# Mutating a minibinder against a DHFR domain-containing protein

The target, a DHFR domain-containing protein: MRLLLASSIDGYLASGADDDMRWTGKTDKAIFRLLTMSNANDVLLAGSTTFDQMPRLPNRSMVRITRAPDAENLGLGKSLGQAQLDHPDAWLIGGPTLALAALRLGYVTRAFITVVPTELGGGMHAGELAEFLPNNGDTPVQISVGDVKVRVFTEDMKWPGR

The starting minibinder, 66 residues long: SLGLYDMVMNAPPDNPPSVEDVVDISAADGAATEPGLSEDELAETRSMAEKFVRSAYEVKEELLNQ

The two are predicted to dock like this:
């Protein structure tokens, strides 16, 4: 899976439905569009909260990730494990709790973390992901786009527990 | 699978990719079924695409020179 999240400058990840998406700004939305539309019909994986908030996106397929029993047979979504089998190269777009679960399971092979110049002051801290990202001997690639920085962690880096 | 980042990082040293080479950001019929981007928002998206591609290519060149 390819992880794609936004972070505030004070290190907080996007929180669920109650989050004001304005704090990420137009630059973050443009980067999200660029990365997820670079291949035709890219698959996006989202937990229920993120899935229910997201508008319909052109040229991208949305898959709900849920722990509900028989979810796939009922058309409610897929388990995280089933999504890894069916869509190993999919974009995992959140929320932050689902991202942490995928990182712990070793399903994430790339991560793109967009850091926006805004303080959020609460939610899941990016520090909770840090122990599951390359953090020893490898420096993430940083791509500056205006006032936004994209941190890129690639499969050739030393991923913890691999 | 290759994405925008890989297309930039694997590009030849003398031939950086253009936005049109690596991303289709057209405002095709998607606007008819859901809220689309305005002409100004599409232009901003293309501008950010050019900045992203240029910055990623410059980082690639810096890494190759280490």
């Amino acid at each position: 899976m390819r992880l794609l999240l936004a972070s505030s400058i004070d290190g907080y990840l996007a929180s669920g439905a109650d989050d004001d998406m304005r704090w990420t700004g137009k630059t973050d939305k443009a980067i999200f569009r660029l990365l997820t539309m670079s291949n035709a019909n890219d698959v996006l994986l989202a937990g229920s909260t993120t899935f229910d908030q997201m508008p319909r996106l052109p040229n991208r397929s949305m898959v709900r990730i849920t722990r509900a029993p028989d979810a796939e047979n009922l058309g409610l979504g897929k388990s995280l494990g089933q999504a890894q089998l069916d869509h190993p190269d999919a974009w995992l777009i959140g929320g932050p709790t689902l991202a942490l679960a995928a990182l712990r399971l070793g399903y994430v092979t790339r991560a793109f973390i967009t850091v926006v110049p805004t303080e959020l002051g609460g939610g899941m801290h990016a520090g909770e992901l840090a122990e599951f990202l390359p953090n020893n001997g490898d420096t993430p690639v940083q791509i500056s786009v205006g006032d936004v920085k994209v941190r890129v962690f690639t499969e050739d880096m030393k991923w913890p527990g691999r | 699978s290759l994405g925008l980042y890989d297309m930039v990082m694997n590009a030849p040293p003398d031939n950086p990719p253009s936005v049109e080479d690596v991303v289709d950001i057209s405002a095709a019929d998607g606007a008819a079924t859901e809220p689309g981007l305005s002409e100004d928002e599409l232009a901003e998206t293309r501008s950010m695409a050019e900045k992203f591609v240029r910055s990623a290519y410059e980082v690639k060149e810096e890494l190759l020179n280490q």

The site spans a target helix carrying A30, R33, L34 and L35, strands carrying R110, F112 and I143 through V145, and loops around S38 and P58. The binder's first helix lays L4 against target L34 and L35, and Y5 against the strands. Its third helix reaches across both the target helix and the strands.

Every structure and binding effect here comes from computation, and none from measurement. Each variant is built on and compared with the working design, the best one so far.

1. With D6A, the binder is predicted to bind less readily. D6, in its first helix, forms a salt bridge with target R110 that alanine cannot make. The variant has no reliable modelled placement, so the lost charge pair is a likely cause rather than a certain one. D6 stays.

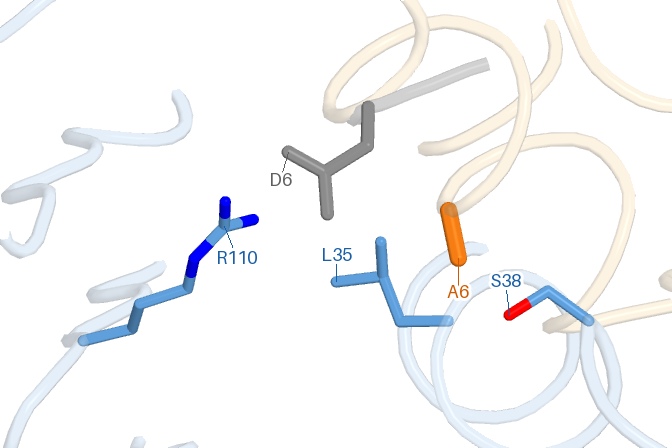
D6A overlaid on the earlier pose near target L35, S38 and R110, with the old side chain gray, the new one orange and target residues blue. Here and below, any dashes link polar atoms that lie close in one sampled model; the discussion ignores those that don't recur across predictions.

2. If S1A is introduced, binding is expected to stay about the same. The binder's first residue goes from grazing target N39 to grazing A40. The binder shifts, trading its L2 backbone hydrogen bond to target N39 for one from A27 to target N59. The mutation is set aside.

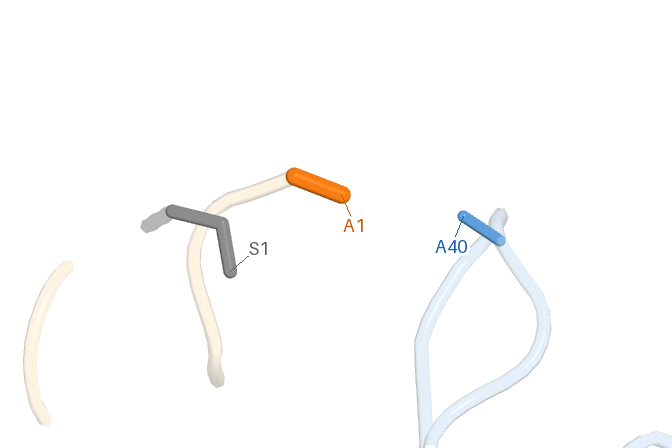
S1A beside target A40, with the old binder overlaid on the new pose.

3. After S26R, the modelled binder holds on about as tightly as the working design. Neither side chain at this second-helix position makes lasting contact with the target, which probably leaves the added charge little to do. S26 stays.

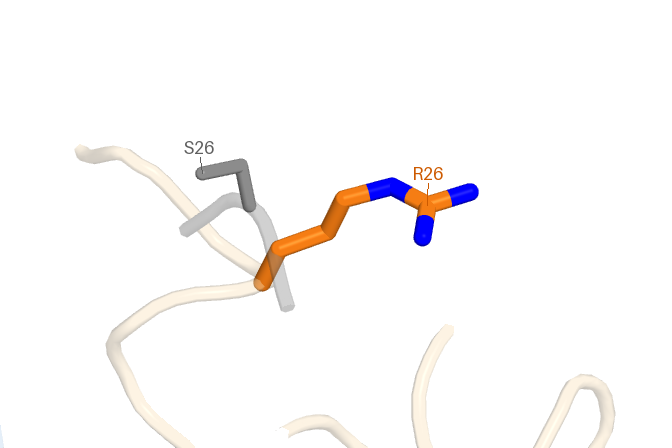
S26R, with no target residue near enough to draw.

4. Following G3L, predicted binding is as strong as before. Glycine, just ahead of the first helix, only brushes the target, while leucine reaches target R2, W91, R110 and F112. Binder Y5 loses its own contact with F112, however, so gains and losses may cancel. G3 stays.

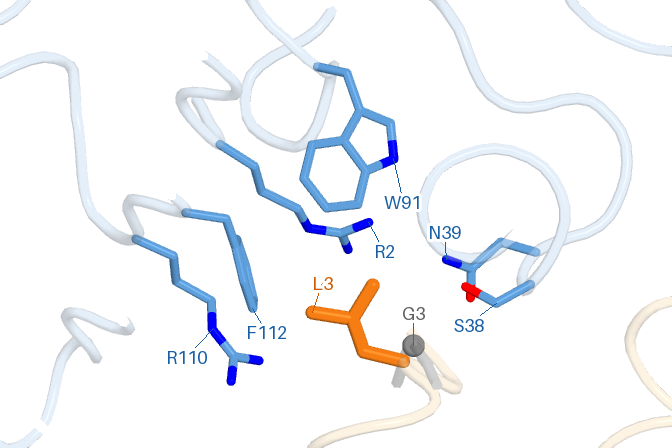
G3L among target R2, W91, R110 and F112.

5. In the A49M and V59T variant, the computed interaction is preserved. Both mutations lie in the third helix. Methionine rests against target R33 and L34, where alanine only skimmed L34, and position 59 stays in glancing contact with target V141 and Q142. The binder shifts without net benefit, and neither mutation is kept.

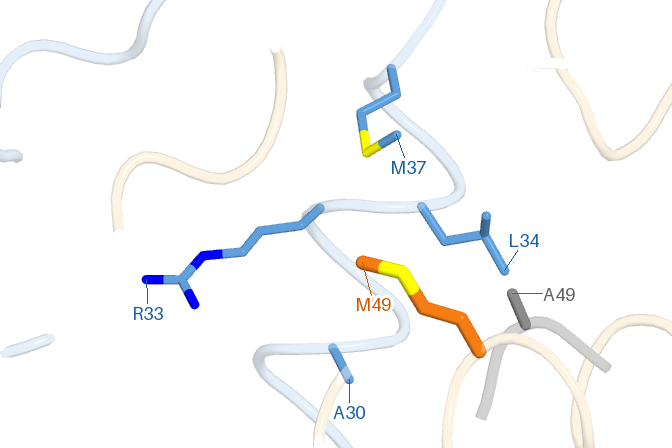
A49M near target A30, R33, L34 and M37.

6. The predicted effect of F52L on binding is a large reduction. In the third helix, F52 sets its ring against target L35, I143 and V145, spanning helix and strand. Leucine is also hydrophobic but probably too small to fill that space, though its placement is too uncertain to tell. F52 stays.

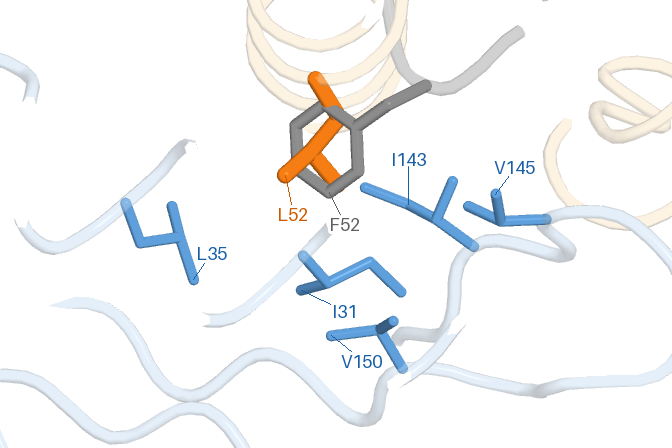
F52L among target I31, L35, I143, V145 and V150.

7. Carrying A56S, the binder is predicted to bind less readily. A56, a helical turn beyond F52, sits against target I143. A hydroxyl is plausibly a poor neighbor for that hydrocarbon side chain, but the variant gives no dependable structure to confirm this. A56 stays.

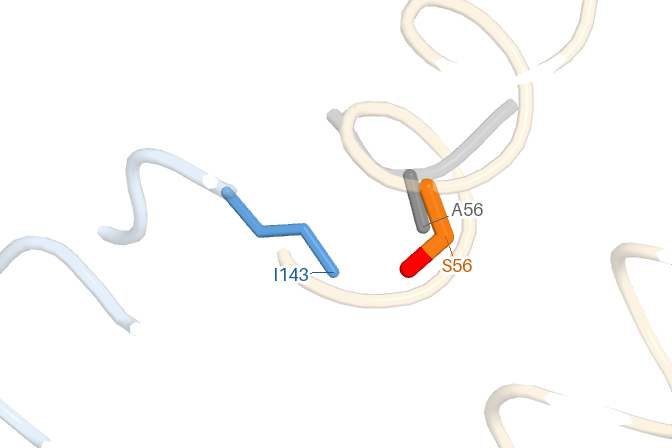
A56S beside target I143.

8. If L4I and M48I are introduced, binding is expected to improve. I4 keeps leucine's contacts with target L34 and L35 but loses a backbone hydrogen bond to S38. In the third helix, I48 touches target T27 as well as A30. The binder also shifts, bringing its L63 against target W159. The branched side chains may fit better, though neither can be credited alone. Both enter the working design.

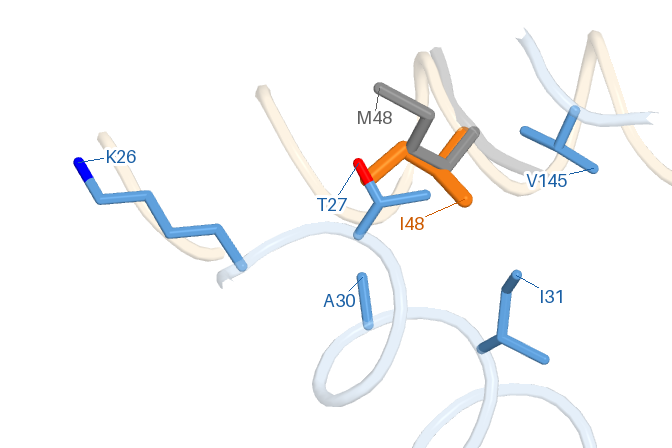
M48I near target T27, A30, I31 and V145.

9. After S55L, the modelled binder holds on far more loosely than the working design. S55, in the third helix, hydrogen-bonds to the backbone of target S144. Leucine's side chain cannot do so and may also crowd the strand, although no trustworthy placement emerges. S55 stays.

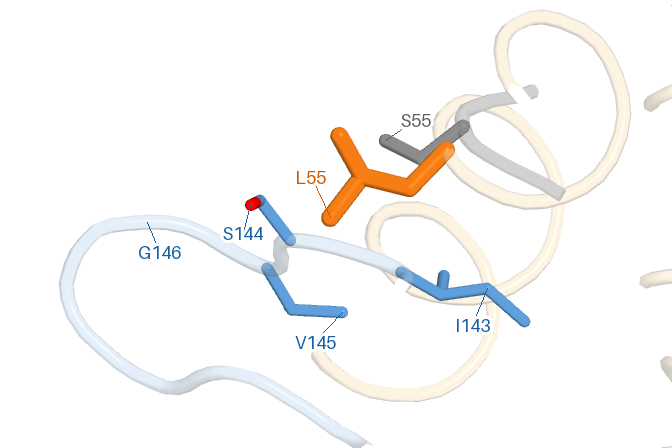
S55L overlaid on the earlier pose, along target I143 through G146.

10. Following N10G, predicted binding is weaker. N10, in the first helix, leans on target P160, whereas glycine has no stable contact. The binder shifts, its Y5 leaves target I143 and V152, and its D6 loses the salt bridge to R110. Glycine's flexibility may unsettle the helix that presents them. N10 stays.

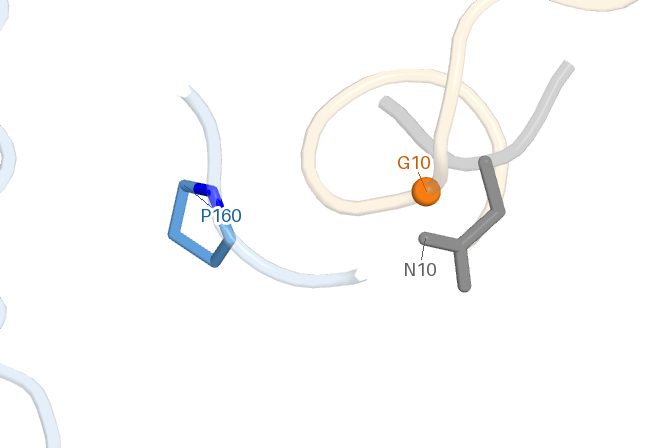
N10G beside target P160.

11. In the D29N variant, the computed interaction is strengthened. D29, in the second helix, has no lasting target contact, and asparagine only brushes target M37 and S38. Elsewhere, binder P35 meets target P58, and binder T45 hydrogen-bonds to target R33. Removing the charge may help this region settle, since the local contacts explain little. N29 is carried forward.

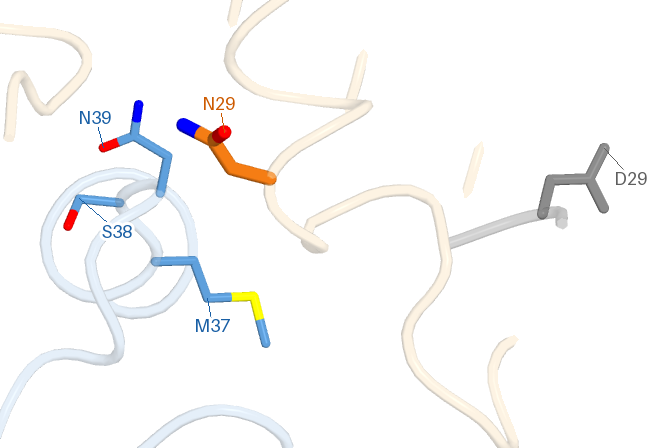
D29N near target M37, S38 and N39, with the old binder overlaid on the new pose.

12. The predicted effect of I48V with A49L is neutral. Valine still reaches target T27, A30 and V145, and leucine meets target L34 just as alanine does. These third-helix positions seem to tolerate this pairing of hydrophobic sizes. Neither mutation is kept.

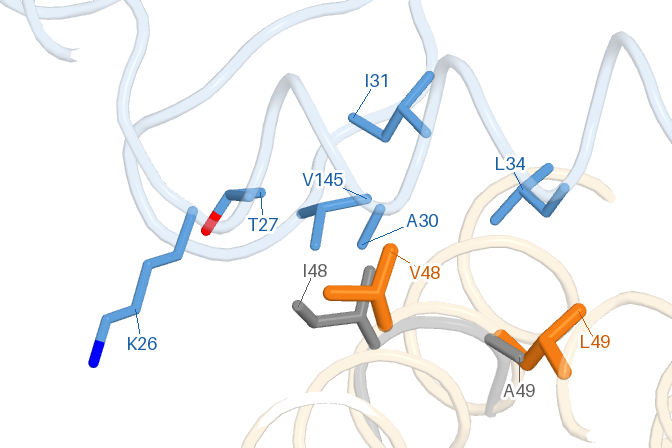
I48V and A49L near target T27, A30, L34 and V145.

13. With S55Q, the binder is predicted to bind less readily. Glutamine still touches target S144, but the hydrogen bond to its backbone is gone. Together with S55L, this suggests that the position needs a short side chain as well as a polar one. S55 stays.

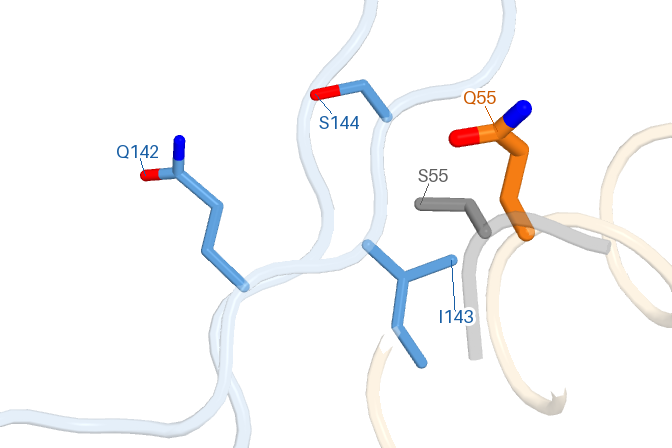
S55Q beside target Q142, I143 and S144.

14. If N29E is introduced, binding is expected to weaken. Where asparagine made only light contact, glutamate lies against target R33 and M37 and forms salt bridges with R33 and R60. Yet the binder shifts and loses the P35 and T45 contacts that arrived with D29N. The rearrangement may cost more than the charge pairs return. N29, which outranks both acidic residues, stays.

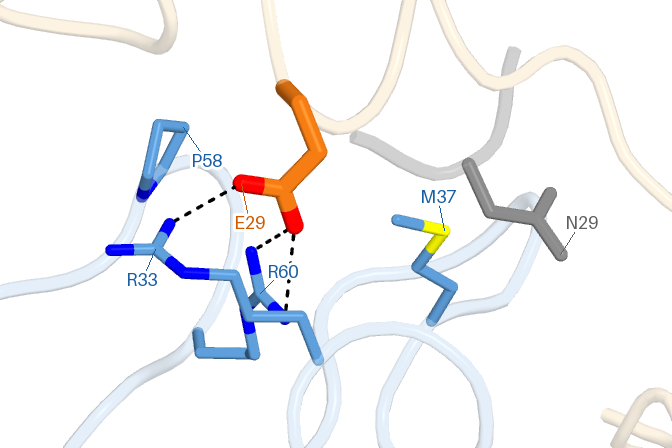
N29E near target R33, M37, P58 and R60, with the old binder overlaid on the new pose.

15. After G30V, the modelled binder holds on far more tightly than the working design. Glycine in the second helix merely grazes target M37, while valine nestles against R33, L34 and M37. It probably covers a hydrophobic patch that glycine left open. Binder S1 also gains a hydrogen bond to the backbone of target A40, while binder T45 loses its bond to R33. V30 joins the working design.

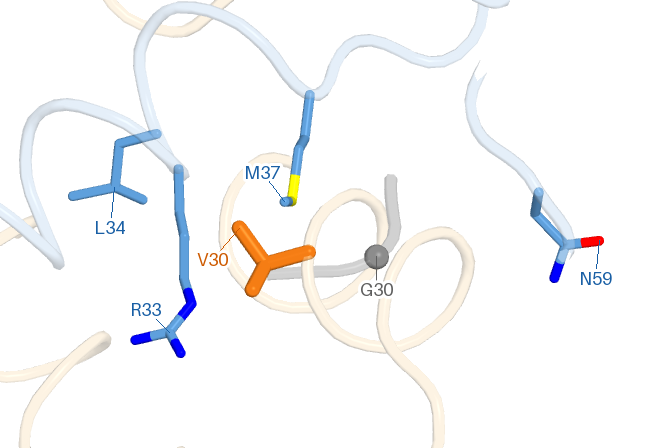
G30V among target R33, L34, M37 and N59.

16. Following M9I, predicted binding is as strong as before. Both side chains rest on target W159 from the first helix, suggesting that either hydrophobic shape suits the ring. Binder S1 loses its hydrogen bond to target A40 at no evident cost. M9 stays.

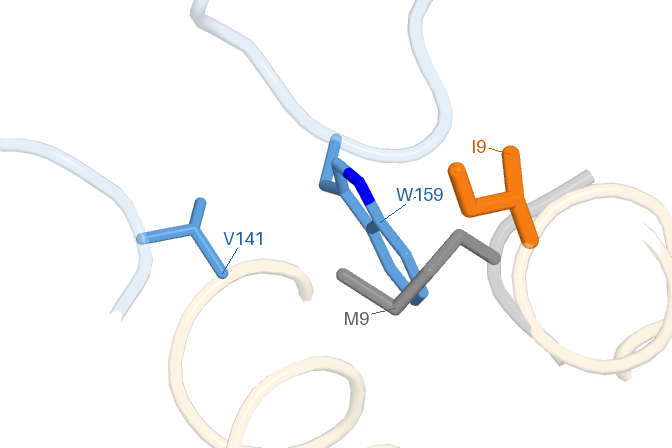
M9I near target V141 and W159.

17. In the L64I variant, the computed interaction is preserved. Near the end of the third helix, leucine and isoleucine both contact target W159, as might be expected from their similar chemistry. The binder's S1 hydrogen bond again disappears. L64 stays.

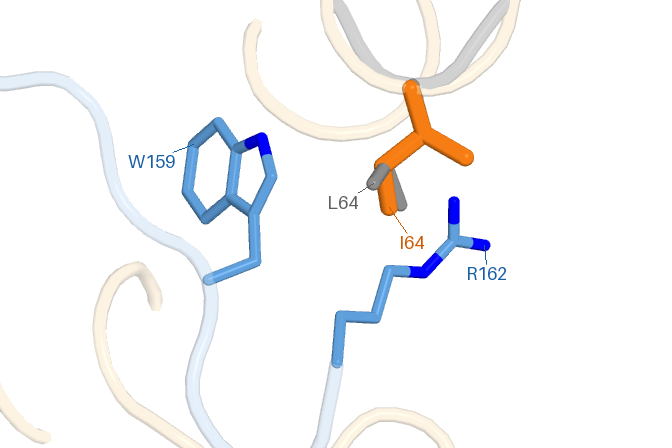
L64I near target W159 and R162.

18. The predicted effect of E61A, judged against the working design, is neutral. Neither residue at this third-helix position consistently touches the target, so its charge appears unimportant for binding. Binder S1 loses its contacts here too. E61 stays.

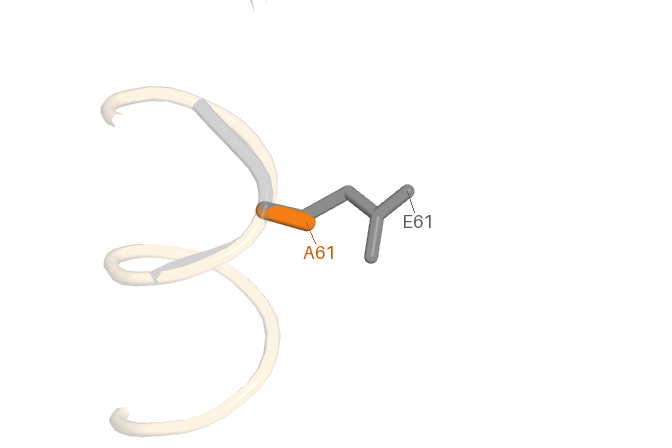
E61A, with no target residue close enough to show.

19. With S1I, the binder is predicted to bind less readily. Serine sits against target N39 and A40 and hydrogen-bonds to the A40 backbone, while isoleucine only skims S38 and N39. Other variants lose that bond harmlessly, and alanine was tolerated in the starting design, so isoleucine's bulk may be the greater problem. S1 stays.

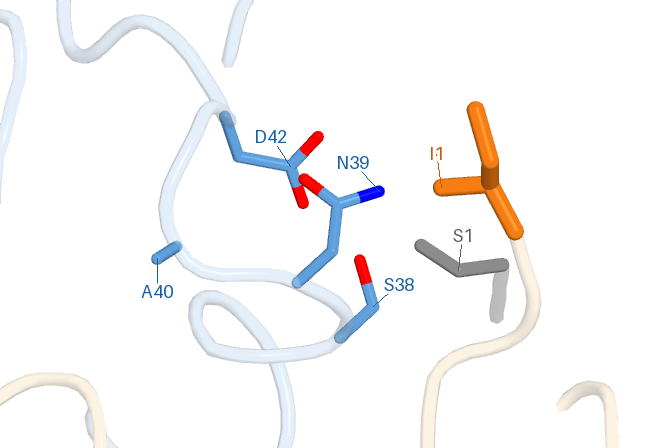
S1I near target S38, N39, A40 and D42.

The best design overall carries L4I, D29N, G30V and M48I, and is predicted to bind far better than the start, with a confidently modelled interface: SLGIYDMVMNAPPDNPPSVEDVVDISAANVAATEPGLSEDELAETRSIAEKFVRSAYEVKEELLNQ

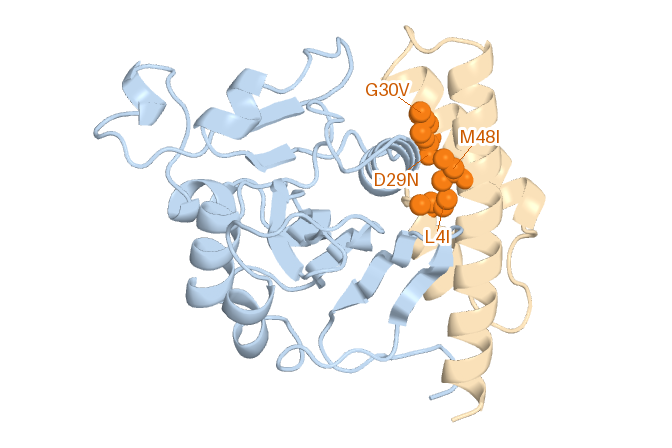
The final complex, with the target pale blue, the binder pale orange and the side chains that differ from the start as orange spheres.

The predictions favor a binder that covers the target's helix and strands with hydrophobic side chains. That means an aromatic ring at binder position 52 against target L35, I143 and V145, alanine at 56 beside target I143, and valine at 30 against target R33, L34 and M37. Isoleucines at binder positions 4 and 48 are favored as a pair, while 9 and 64 accept more than one aliphatic shape against target W159.

Among the binder's polar residues, the predictions favor aspartate at 6 facing target R110, a short hydrogen-bonding serine at 55 facing the target S144 backbone, and neutral asparagine at 29. They disfavor leucine at 52, longer side chains at 55, a hydroxyl at 56, an acid at 29, glycine at 10 and isoleucine at 1. Extra contacts alone, even salt bridges, do not ensure better predicted binding when they displace existing ones.